# Designing a minibinder for an Aspergillaceae Nudix hydrolase domain-containing protein

Target sequence: MNEKRLYSRPQDLDSAKRWVIGAAIFQHPKSDNRSLLLLKRASHEDAFPDAWELPGGHVEETNETIAHTVTREVVEETSLIVAKIIGEIEPMTWESKTRSNGTTVELNADEHSAWLWVQEGQVEALYMTTEMKKVVQDAFLYAARAP

Starting binder sequence: DEEEDDEEFEELAEQLLEVLEEVAEENPEVEEIYERFAEAMEEYEENGGRLAPEDDPFAPTFSELAPFSGLIKAAGFKHPFVNVMAFLLLPQ

Predicted complex (target, then binder):
């Protein structure tokens, strides 16, 4: 199911003309100490300056598949290579957690000014849009469900 | 031109391609992956940095390369490979 969606163009799945597409990237995803990569929007951004978000961006009509868009956005924003897209985040119930650390990210400074490897319990303290916080919370739920 | 952000993927992918050429010389199991990656890069460039919908060779190719990340790093490529979960949103 998810693979068929990943190899489609965004406009082929939904009539919307604008999308946010990106990735949740975990260190130690199977550990209770798993941490998620978040990027801080640059202070000069027109929308939501200094807000924390997942790697990704706005996408309009494109010849790219969703899988390629994810791979490209992650490389462009973090210099990380996507080896595998292991799933798609869907709406889930909420949970809470504890602290993190982590490193080894190269940012595109025009878009983001900082990065942080965040454990679930730290998310509430971060400035995020409501929609991004929901995606982040769902990412932690999916990671916890993968035994 | 003002597509420097769009070219960061291409620059990193070209660096990886150069490293893979070197790794493939000593590692036959990488040679076929290298050839597919080289073909993907050529197609990507011909399409102006875009891919046809059904022909996204990058994600599968990177997946096959992940077991060789140690050799790739030893040959000089410094960017980590990661697994991810995708998300899609319709922002307002």
């Amino acid at each position: 199911m998810n693979e068929k969606r990943l190899y489609s163009r965004p406009q082929d799945l939904d009539s919307a003309k604008r999308w946010v597409i990106g990735a949740a990237i975990f260190q130690h995803p199977k550990s209770d100490n798993r941490s998620l990569l978040l990027l801080k929007r640059a202070s000069h951004e027109d929308a939501f300056p200094d807000a924390w978000e997942l790697p990704g961006g706005h996408v309009e009509e494109t010849n790219e598949t969703i899988a390629h868009t994810v791979t490209r956005e992650v490389v462009e924003e973090t210099s990380l290579i996507v080896a595998k897209i292991i799933g798609e985040i869907e709406p889930m119930t909420w949970e809470s957690k504890t602290r993190s650390n982590g490193t080894t990210v190269e940012l595109n400074a025009d878009e983001h000014s900082a990065w942080l490897w965040v454990q679930e319990g730290q998310v509430e303290a971060l400035y995020m849009t409501t929609e991004m916080k929901k995606v982040v919370q769902d990412a932690f739920l999916y990671a916890a469900r993968a035994p | 031109d003002e597509e420097e952000d769009d070219e960061e993927f291409e620059e990193l992918a070209e660096q990886l391609l150069e490293v893979l050429e070197e790794v493939a010389e000593e590692n036959p199991e990488v040679e076929e992956i290298y050839e597919r990656f080289a073909e993907a890069m050529e197609e990507y460039e011909e399409n102006g940095g875009r891919l046809a919908p059904e022909d996204d060779p990058f994600a599968p190719t990177f997946s096959e390369l992940a077991p060789f990340s140690g050799l790739i790093k030893a040959a000089g490529f410094k960017h980590p490979f990661v697994n991810v979960m995708a998300f899609l949103l319709l922002p307002q």

All structures and binding effects here were predicted by a model, so experiments might show something different.

## The binder's strand and the loop before it

The first candidate carried Asp5Ser, Ala59Leu and Leu90Ser. In the binder's first helix, Asp5 lay near the like-charged target Glu111. Ala59, in the third helix, grazed target Ala83, and Leu90, in the strand, grazed target Ala16. The candidate ranked far higher than the start, and all three mutations were kept. Leu59 packed against target Val82 and Ile85, while Ser90 formed a backbone hydrogen bond with target Val20, previously the partner of binder Leu89. Less repulsion, better hydrophobic packing and this shift in strand register may each have helped.

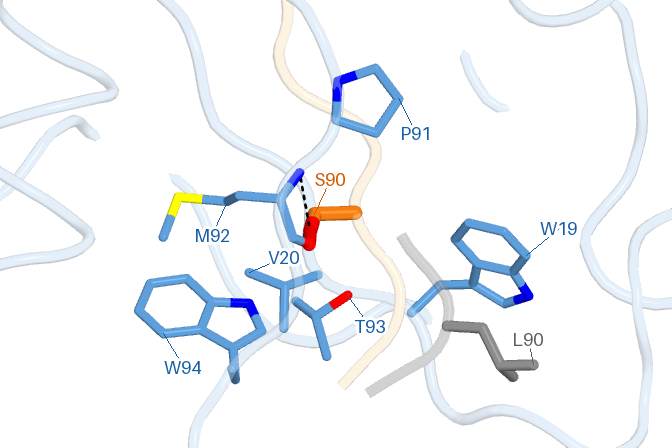
Leu90Ser, with the old binder overlaid on the new pose: old side chain gray, new one orange, and target residues including Trp19 and Val20 blue. The close-ups each come from a single predicted structure, whose polar contacts are dashed; the text counts only contacts that most of the models share.

Next came Val84Leu, Leu88Tyr and Ser90Val. Binder Val84, just before the strand, nestled among target Ala23, Ile25, Val82 and Ile85. Along the strand, Leu88 touched target Gly22 and Val135, and Ser90 paired with target Val20. This candidate scored below the best design so far. Backbone pairing survived and Tyr88 reached further, but Leu84 traded target Ile25 for Val70, perhaps a poorer fit.

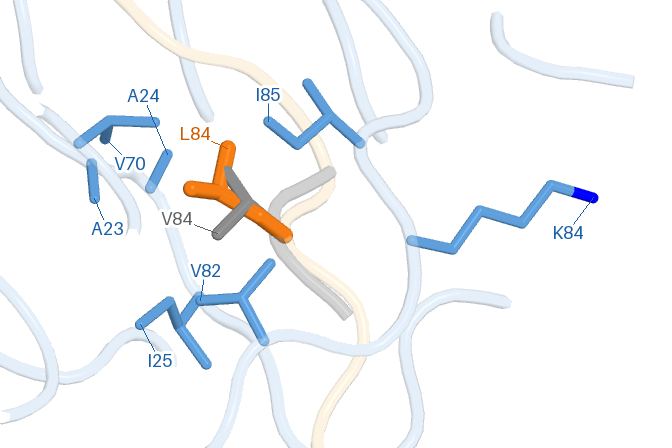
Val84Leu among target Ala23, Ile25, Val70, Val82 and Ile85.

His79Tyr changed a loop residue hydrogen-bonded to target Ser79, while Leu89Gly and Pro91Ala changed strand residues that both touched target Trp19. The combination was predicted to be strongly deleterious. Tyr79 lacked the hydrogen bond, and Gly89 and Ala91 paired with target Val20 and Arg18, formerly the partners of binder Ser90 and Gln92. The strand had apparently slipped, losing its packing around Trp19.

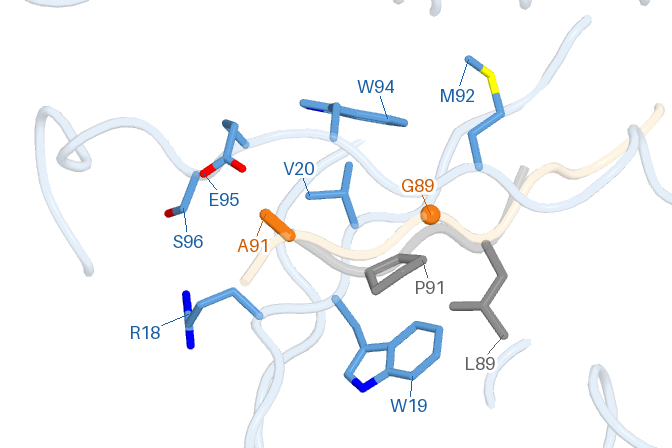
Leu89Gly and Pro91Ala beside target Arg18, Trp19 and Val20.

Pro53Gly, Ala66Phe and Ala86Ile followed. The binder's loop residue Pro53 touched target Arg9, its helical Ala66 grazed target Ala83, and its Ala86 paired with target Ala24 while touching Glu88, Ile89 and Tyr142. The candidate ranked lower. Phe66 packed against target Ala83, but Gly53 made no lasting contact and Ile86 switched its pairing to target Gly87 and Ile89. Those changes may have outweighed the added packing.

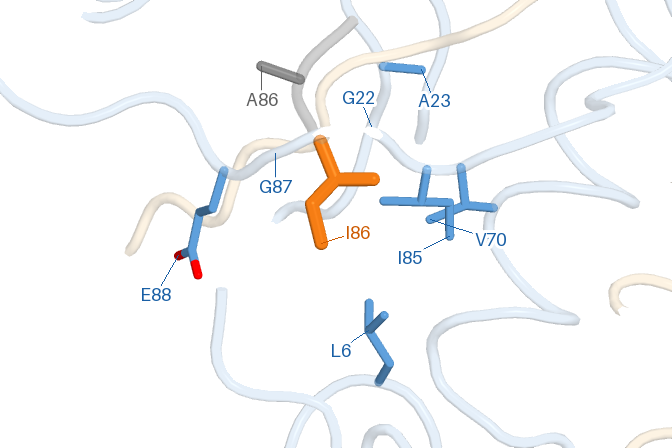
Ala86Ile with target Val70, Ile85, Gly87 and Glu88.

Phe77Met, His79Lys and Pro80Met all fell in the loop before the strand, where the original side chains rested on target Ile81, Ser79 and Leu80, respectively. This set scored far below the best design so far. Lys79 still hydrogen-bonded to target Ser79, but Met77 lost steady contact and Met80 kept only its backbone bond to target Ile81. Flexible methionines probably held this loop less well than the rigid rings had.

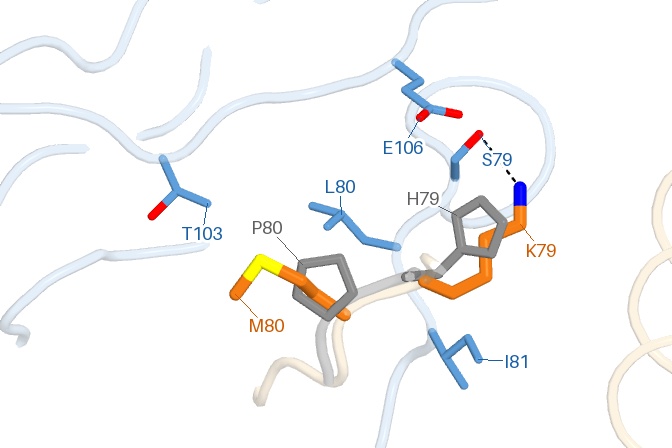
Pro80Met and His79Lys beside target Ser79, Leu80 and Ile81.

## The helical face and the neighboring strand

Leu51Val, Leu59Phe and Phe81Val altered three packing residues: binder Leu51 on target His68, binder Leu59 on target Val82 and Ile85, and binder Phe81 on target Ile81. The candidate ranked far lower. Its binding mode could not be predicted reliably, so no contacts explained the drop.

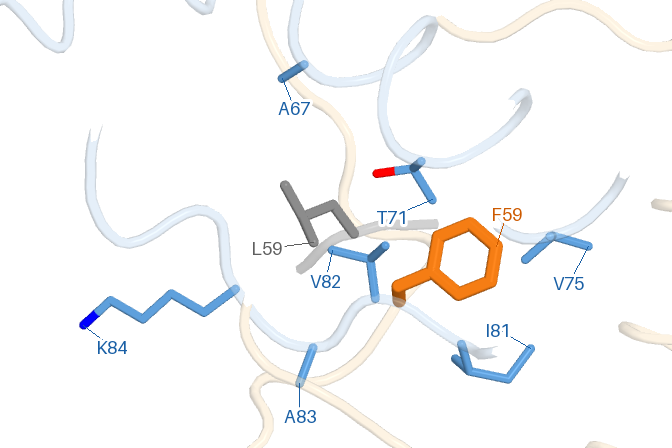
Leu59Phe near target Thr71, Val82 and Ala83.

Another candidate combined Asp1Leu, Leu59Ile and Gln92Lys. Binder Asp1 had no stable partner, Leu59 sat on target Val82 and Ile85, and the terminal Gln92 paired with target Arg18. These mutations were predicted to be highly deleterious together. Leu1 stayed free, Ile59 moved to target Ala67 and Thr71, and Lys92 merely brushed target Lys17. Isoleucine branches closer to the backbone than leucine and may have fitted poorly, though the lost terminal pairing could also have mattered.

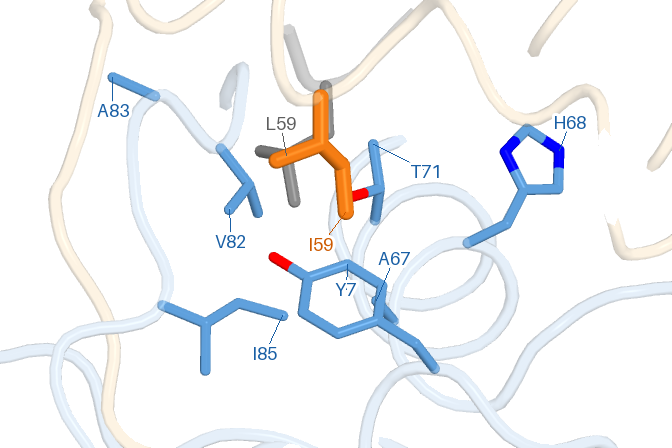
Leu59Ile with target Ala67, Thr71, Val82 and Ile85.

Glu2Gln changed a helix residue without lasting contacts, while Ala86Lys and Gln92Arg changed the backbone partners of target Ala24 and Arg18. The result scored far below the best design so far. Both pairings persisted, and Gln2 reached target Glu60. Lys86 kept target Tyr142 but lost Glu88 and Ile89, suggesting that a long, charged side chain did not suit this site.

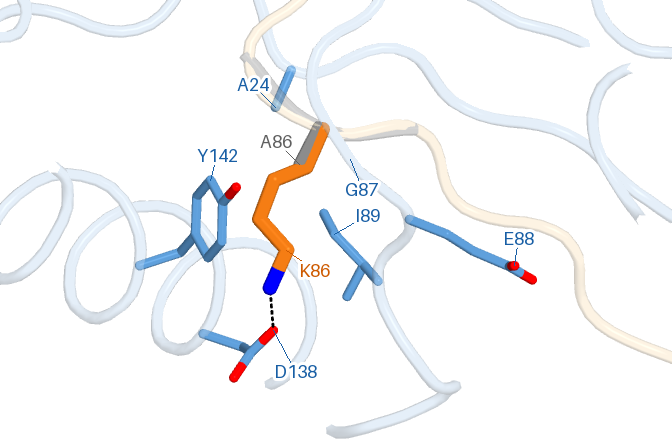
Ala86Lys among target Ala24, Glu88, Ile89 and Tyr142.

Asp6Asn, Phe9Tyr and Phe62Arg lay in the binder's helices. Asp6 formed a salt bridge with target Arg72, Phe9 touched target His68, Arg72 and Val75, and binder Phe62 covered target Thr71, Ile81 and Val82. The candidate ranked much lower, and its placement on the target was uncertain. Neutralizing a salt-bridge partner and putting charge on a largely hydrophobic patch were plausible causes, without contacts to confirm either.

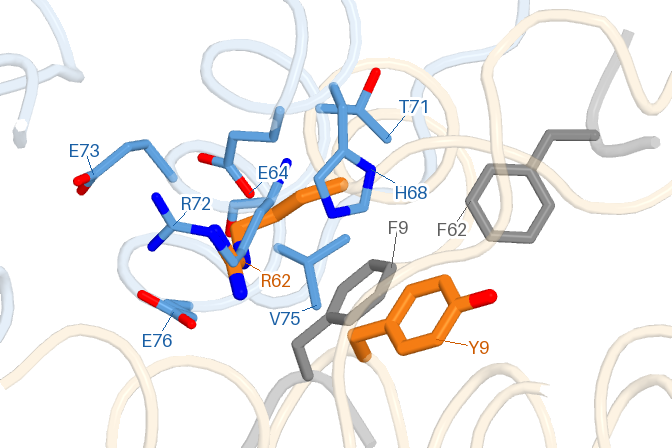
Phe9Tyr and Phe62Arg, overlaid on the earlier pose, near target His68, Thr71, Arg72 and Val75.

Phe9Lys and Leu51Ile replaced two residues touching target His68, and Leu89Gln replaced one packed against target Arg5, Leu13, Trp19 and Ile66. A strongly deleterious effect was predicted. Ile51 kept its contact, but Lys9 exchanged broad packing for a hydrogen bond to target His68, and Gln89 moved to target Val20, Glu131 and Val135. The new polar contacts probably could not repay the lost hydrophobic ones.

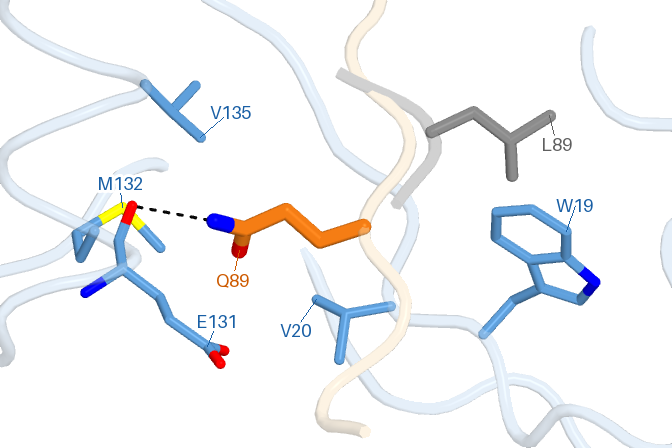
Leu89Gln, with the old binder overlaid on the new pose, beside target Trp19, Val20, Glu131 and Val135.

Glu8Ser, Phe81Ile and Pro91Arg came together. Binder Glu8 grazed target Glu76, Phe81 leaned on target Ile81, and Pro91 met target Lys17 and Trp19. The candidate scored far below the best design so far. No dependable complex emerged, leaving the cause unresolved.

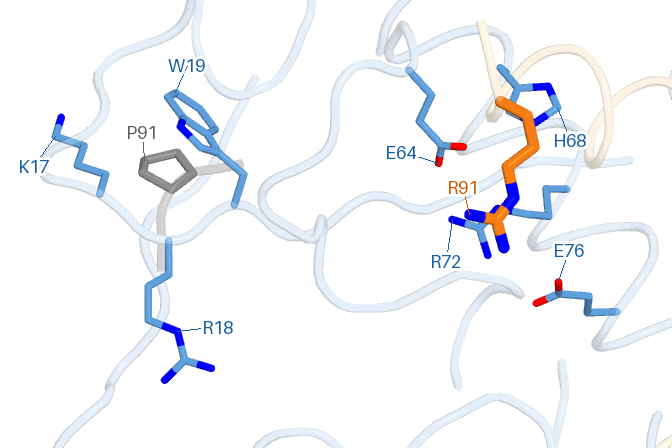
Pro91Arg, overlaid on the earlier pose, near target Lys17, Arg18 and Trp19.

## Along the target's strand edges

The next mutations were Leu12Met, Asn83Asp and Phe87Val. In the binder's first helix, Leu12 touched target Val75, Ser79 and Ile81. Binder Asn83 met target Ile86, and binder Phe87 packed against target Leu6, Ile66, Ile85, Gly87 and Glu88. This candidate ranked higher and became the best design so far, carrying all three forward. Met12 retained target Val75 and Ile81, while Asp83 settled against the oppositely charged target Lys84. Val87 kept its backbone pairing and reached target Met1, Ile21 and Val70. Charge complementarity and valine's preference for strands may have contributed, but no mutation was tested alone.

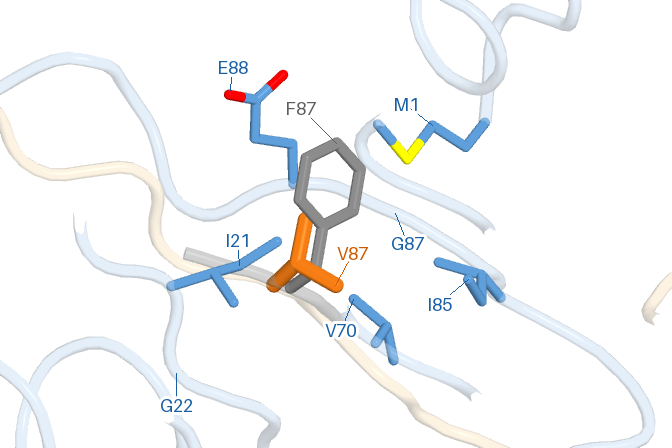
Phe87Val among target Met1, Ile21, Val70 and Glu88.

Asp6Glu, Val84Pro and Ala86Lys then changed, respectively, the salt-bridge partner of target Arg72, the backbone partner of target Lys84 and Ile86, and that of target Ala24. The candidate ranked far lower. Lys86 stayed paired, but Glu6 lost the salt bridge and Pro84 barely reached the target. Proline has no backbone amide hydrogen to donate, which likely disrupted the pairing.

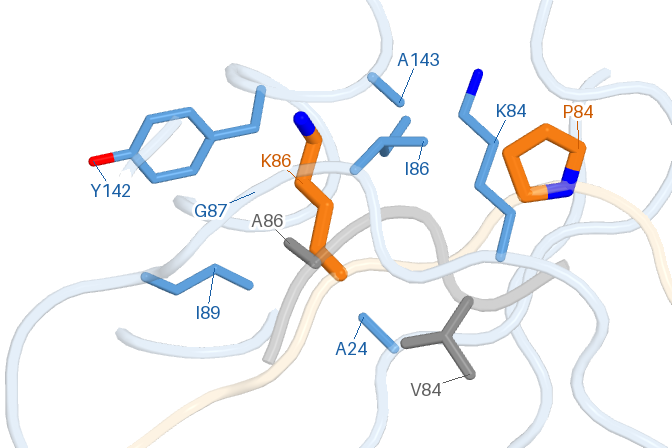
Ala86Lys and Val84Pro with target Ala24, Lys84, Ile86 and Tyr142.

Glu2Lys, Glu8Asp and Ser90Ala involved, in turn, a residue without steady contacts, one skimming target Val75 and Glu76, and one paired with target Val20. The set was predicted to be roughly neutral and was not kept. Neither Lys2 nor Asp8 engaged the target, and Ala90 preserved the backbone bond, suggesting that serine's hydroxyl was dispensable.

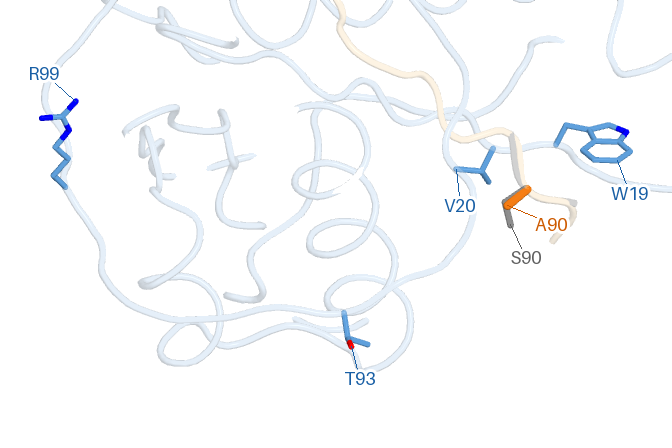
Ser90Ala beside target Trp19 and Val20.

Leu59Ile, Ser63Thr and Ala86Glu followed. Binder Leu59 now touched target Leu6, Thr71, Val82, Ala83 and Ile85, while binder Ser63 grazed target Ala83 and Ala86 paired with target Ala24. This candidate scored far below the best design so far. Thr63 hydrogen-bonded to target Ala83, but Ile59 shifted to target Ala67 and His68, and Glu86 lost its pairing. Both positions again appeared sensitive to side-chain shape.

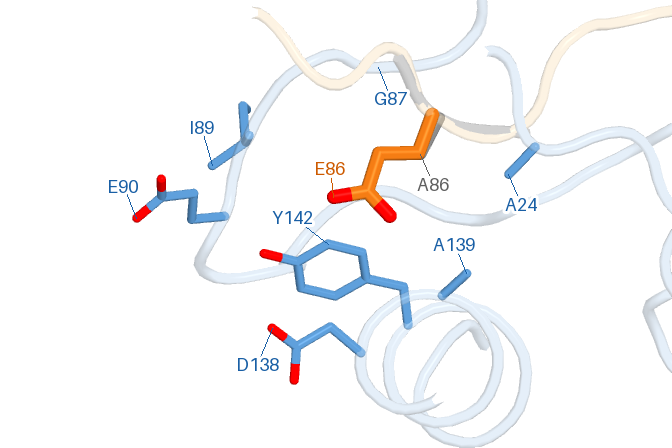
Ala86Glu near target Ala24, Gly87, Ile89 and Tyr142.

Phe81Tyr, Val82Ile and Val84Ile each slightly enlarged a binder loop residue. Phe81 touched target Ile81, and both valines packed against target Ile25 while pairing with the target's backbone. The trio was predicted to be severely deleterious. The complex could not be modelled with confidence, so crowding of a snug site remained only a guess.

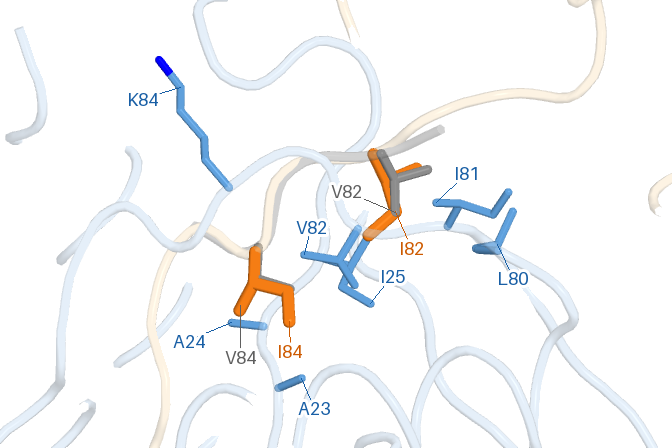
Val84Ile and Val82Ile near target Ala23, Ile25, Leu80 and Val82.

## What the target wants from a binder

The best design overall carried Asp5Ser, Leu12Met, Ala59Leu, Asn83Asp, Phe87Val and Leu90Ser. It ranked far higher than the start and had a confidently predicted interface.

Final binder sequence: DEEESDEEFEEMAEQLLEVLEEVAEENPEVEEIYERFAEAMEEYEENGGRLAPEDDPFLPTFSELAPFSGLIKAAGFKHPFVDVMAVLLSPQ

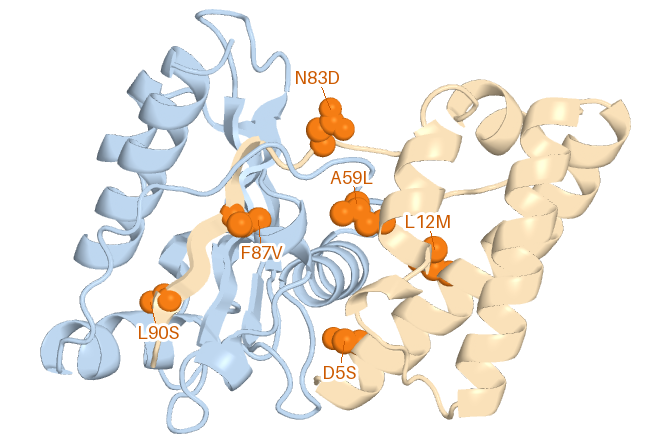
The final complex, with the target pale blue, the binder pale orange and side chains differing from the start as orange spheres.

The predictions favored an extended binder segment, residues 80 to 92, pairing its backbone with target stretches 18 to 24 and 81 to 89. On the binder, they favored compact valines at 82, 84 and 87, a small alanine at 86, and nonpolar Leu89 and Pro91 against target Trp19. The rings of binder Phe77, His79, Pro80 and Phe81 covered target Ser79 to Ile81.

In the binder's helices, the favored pattern was aromatic Phe9 and Phe62, leucine at 59, Asp6 opposite target Arg72, and an uncharged residue at 5. Candidates fared worse when they enlarged binder positions 84 or 86, put proline at 84, or replaced hydrophobic anchors with polar or charged side chains. Because mutations always came in groups, each single-position preference remained an inference.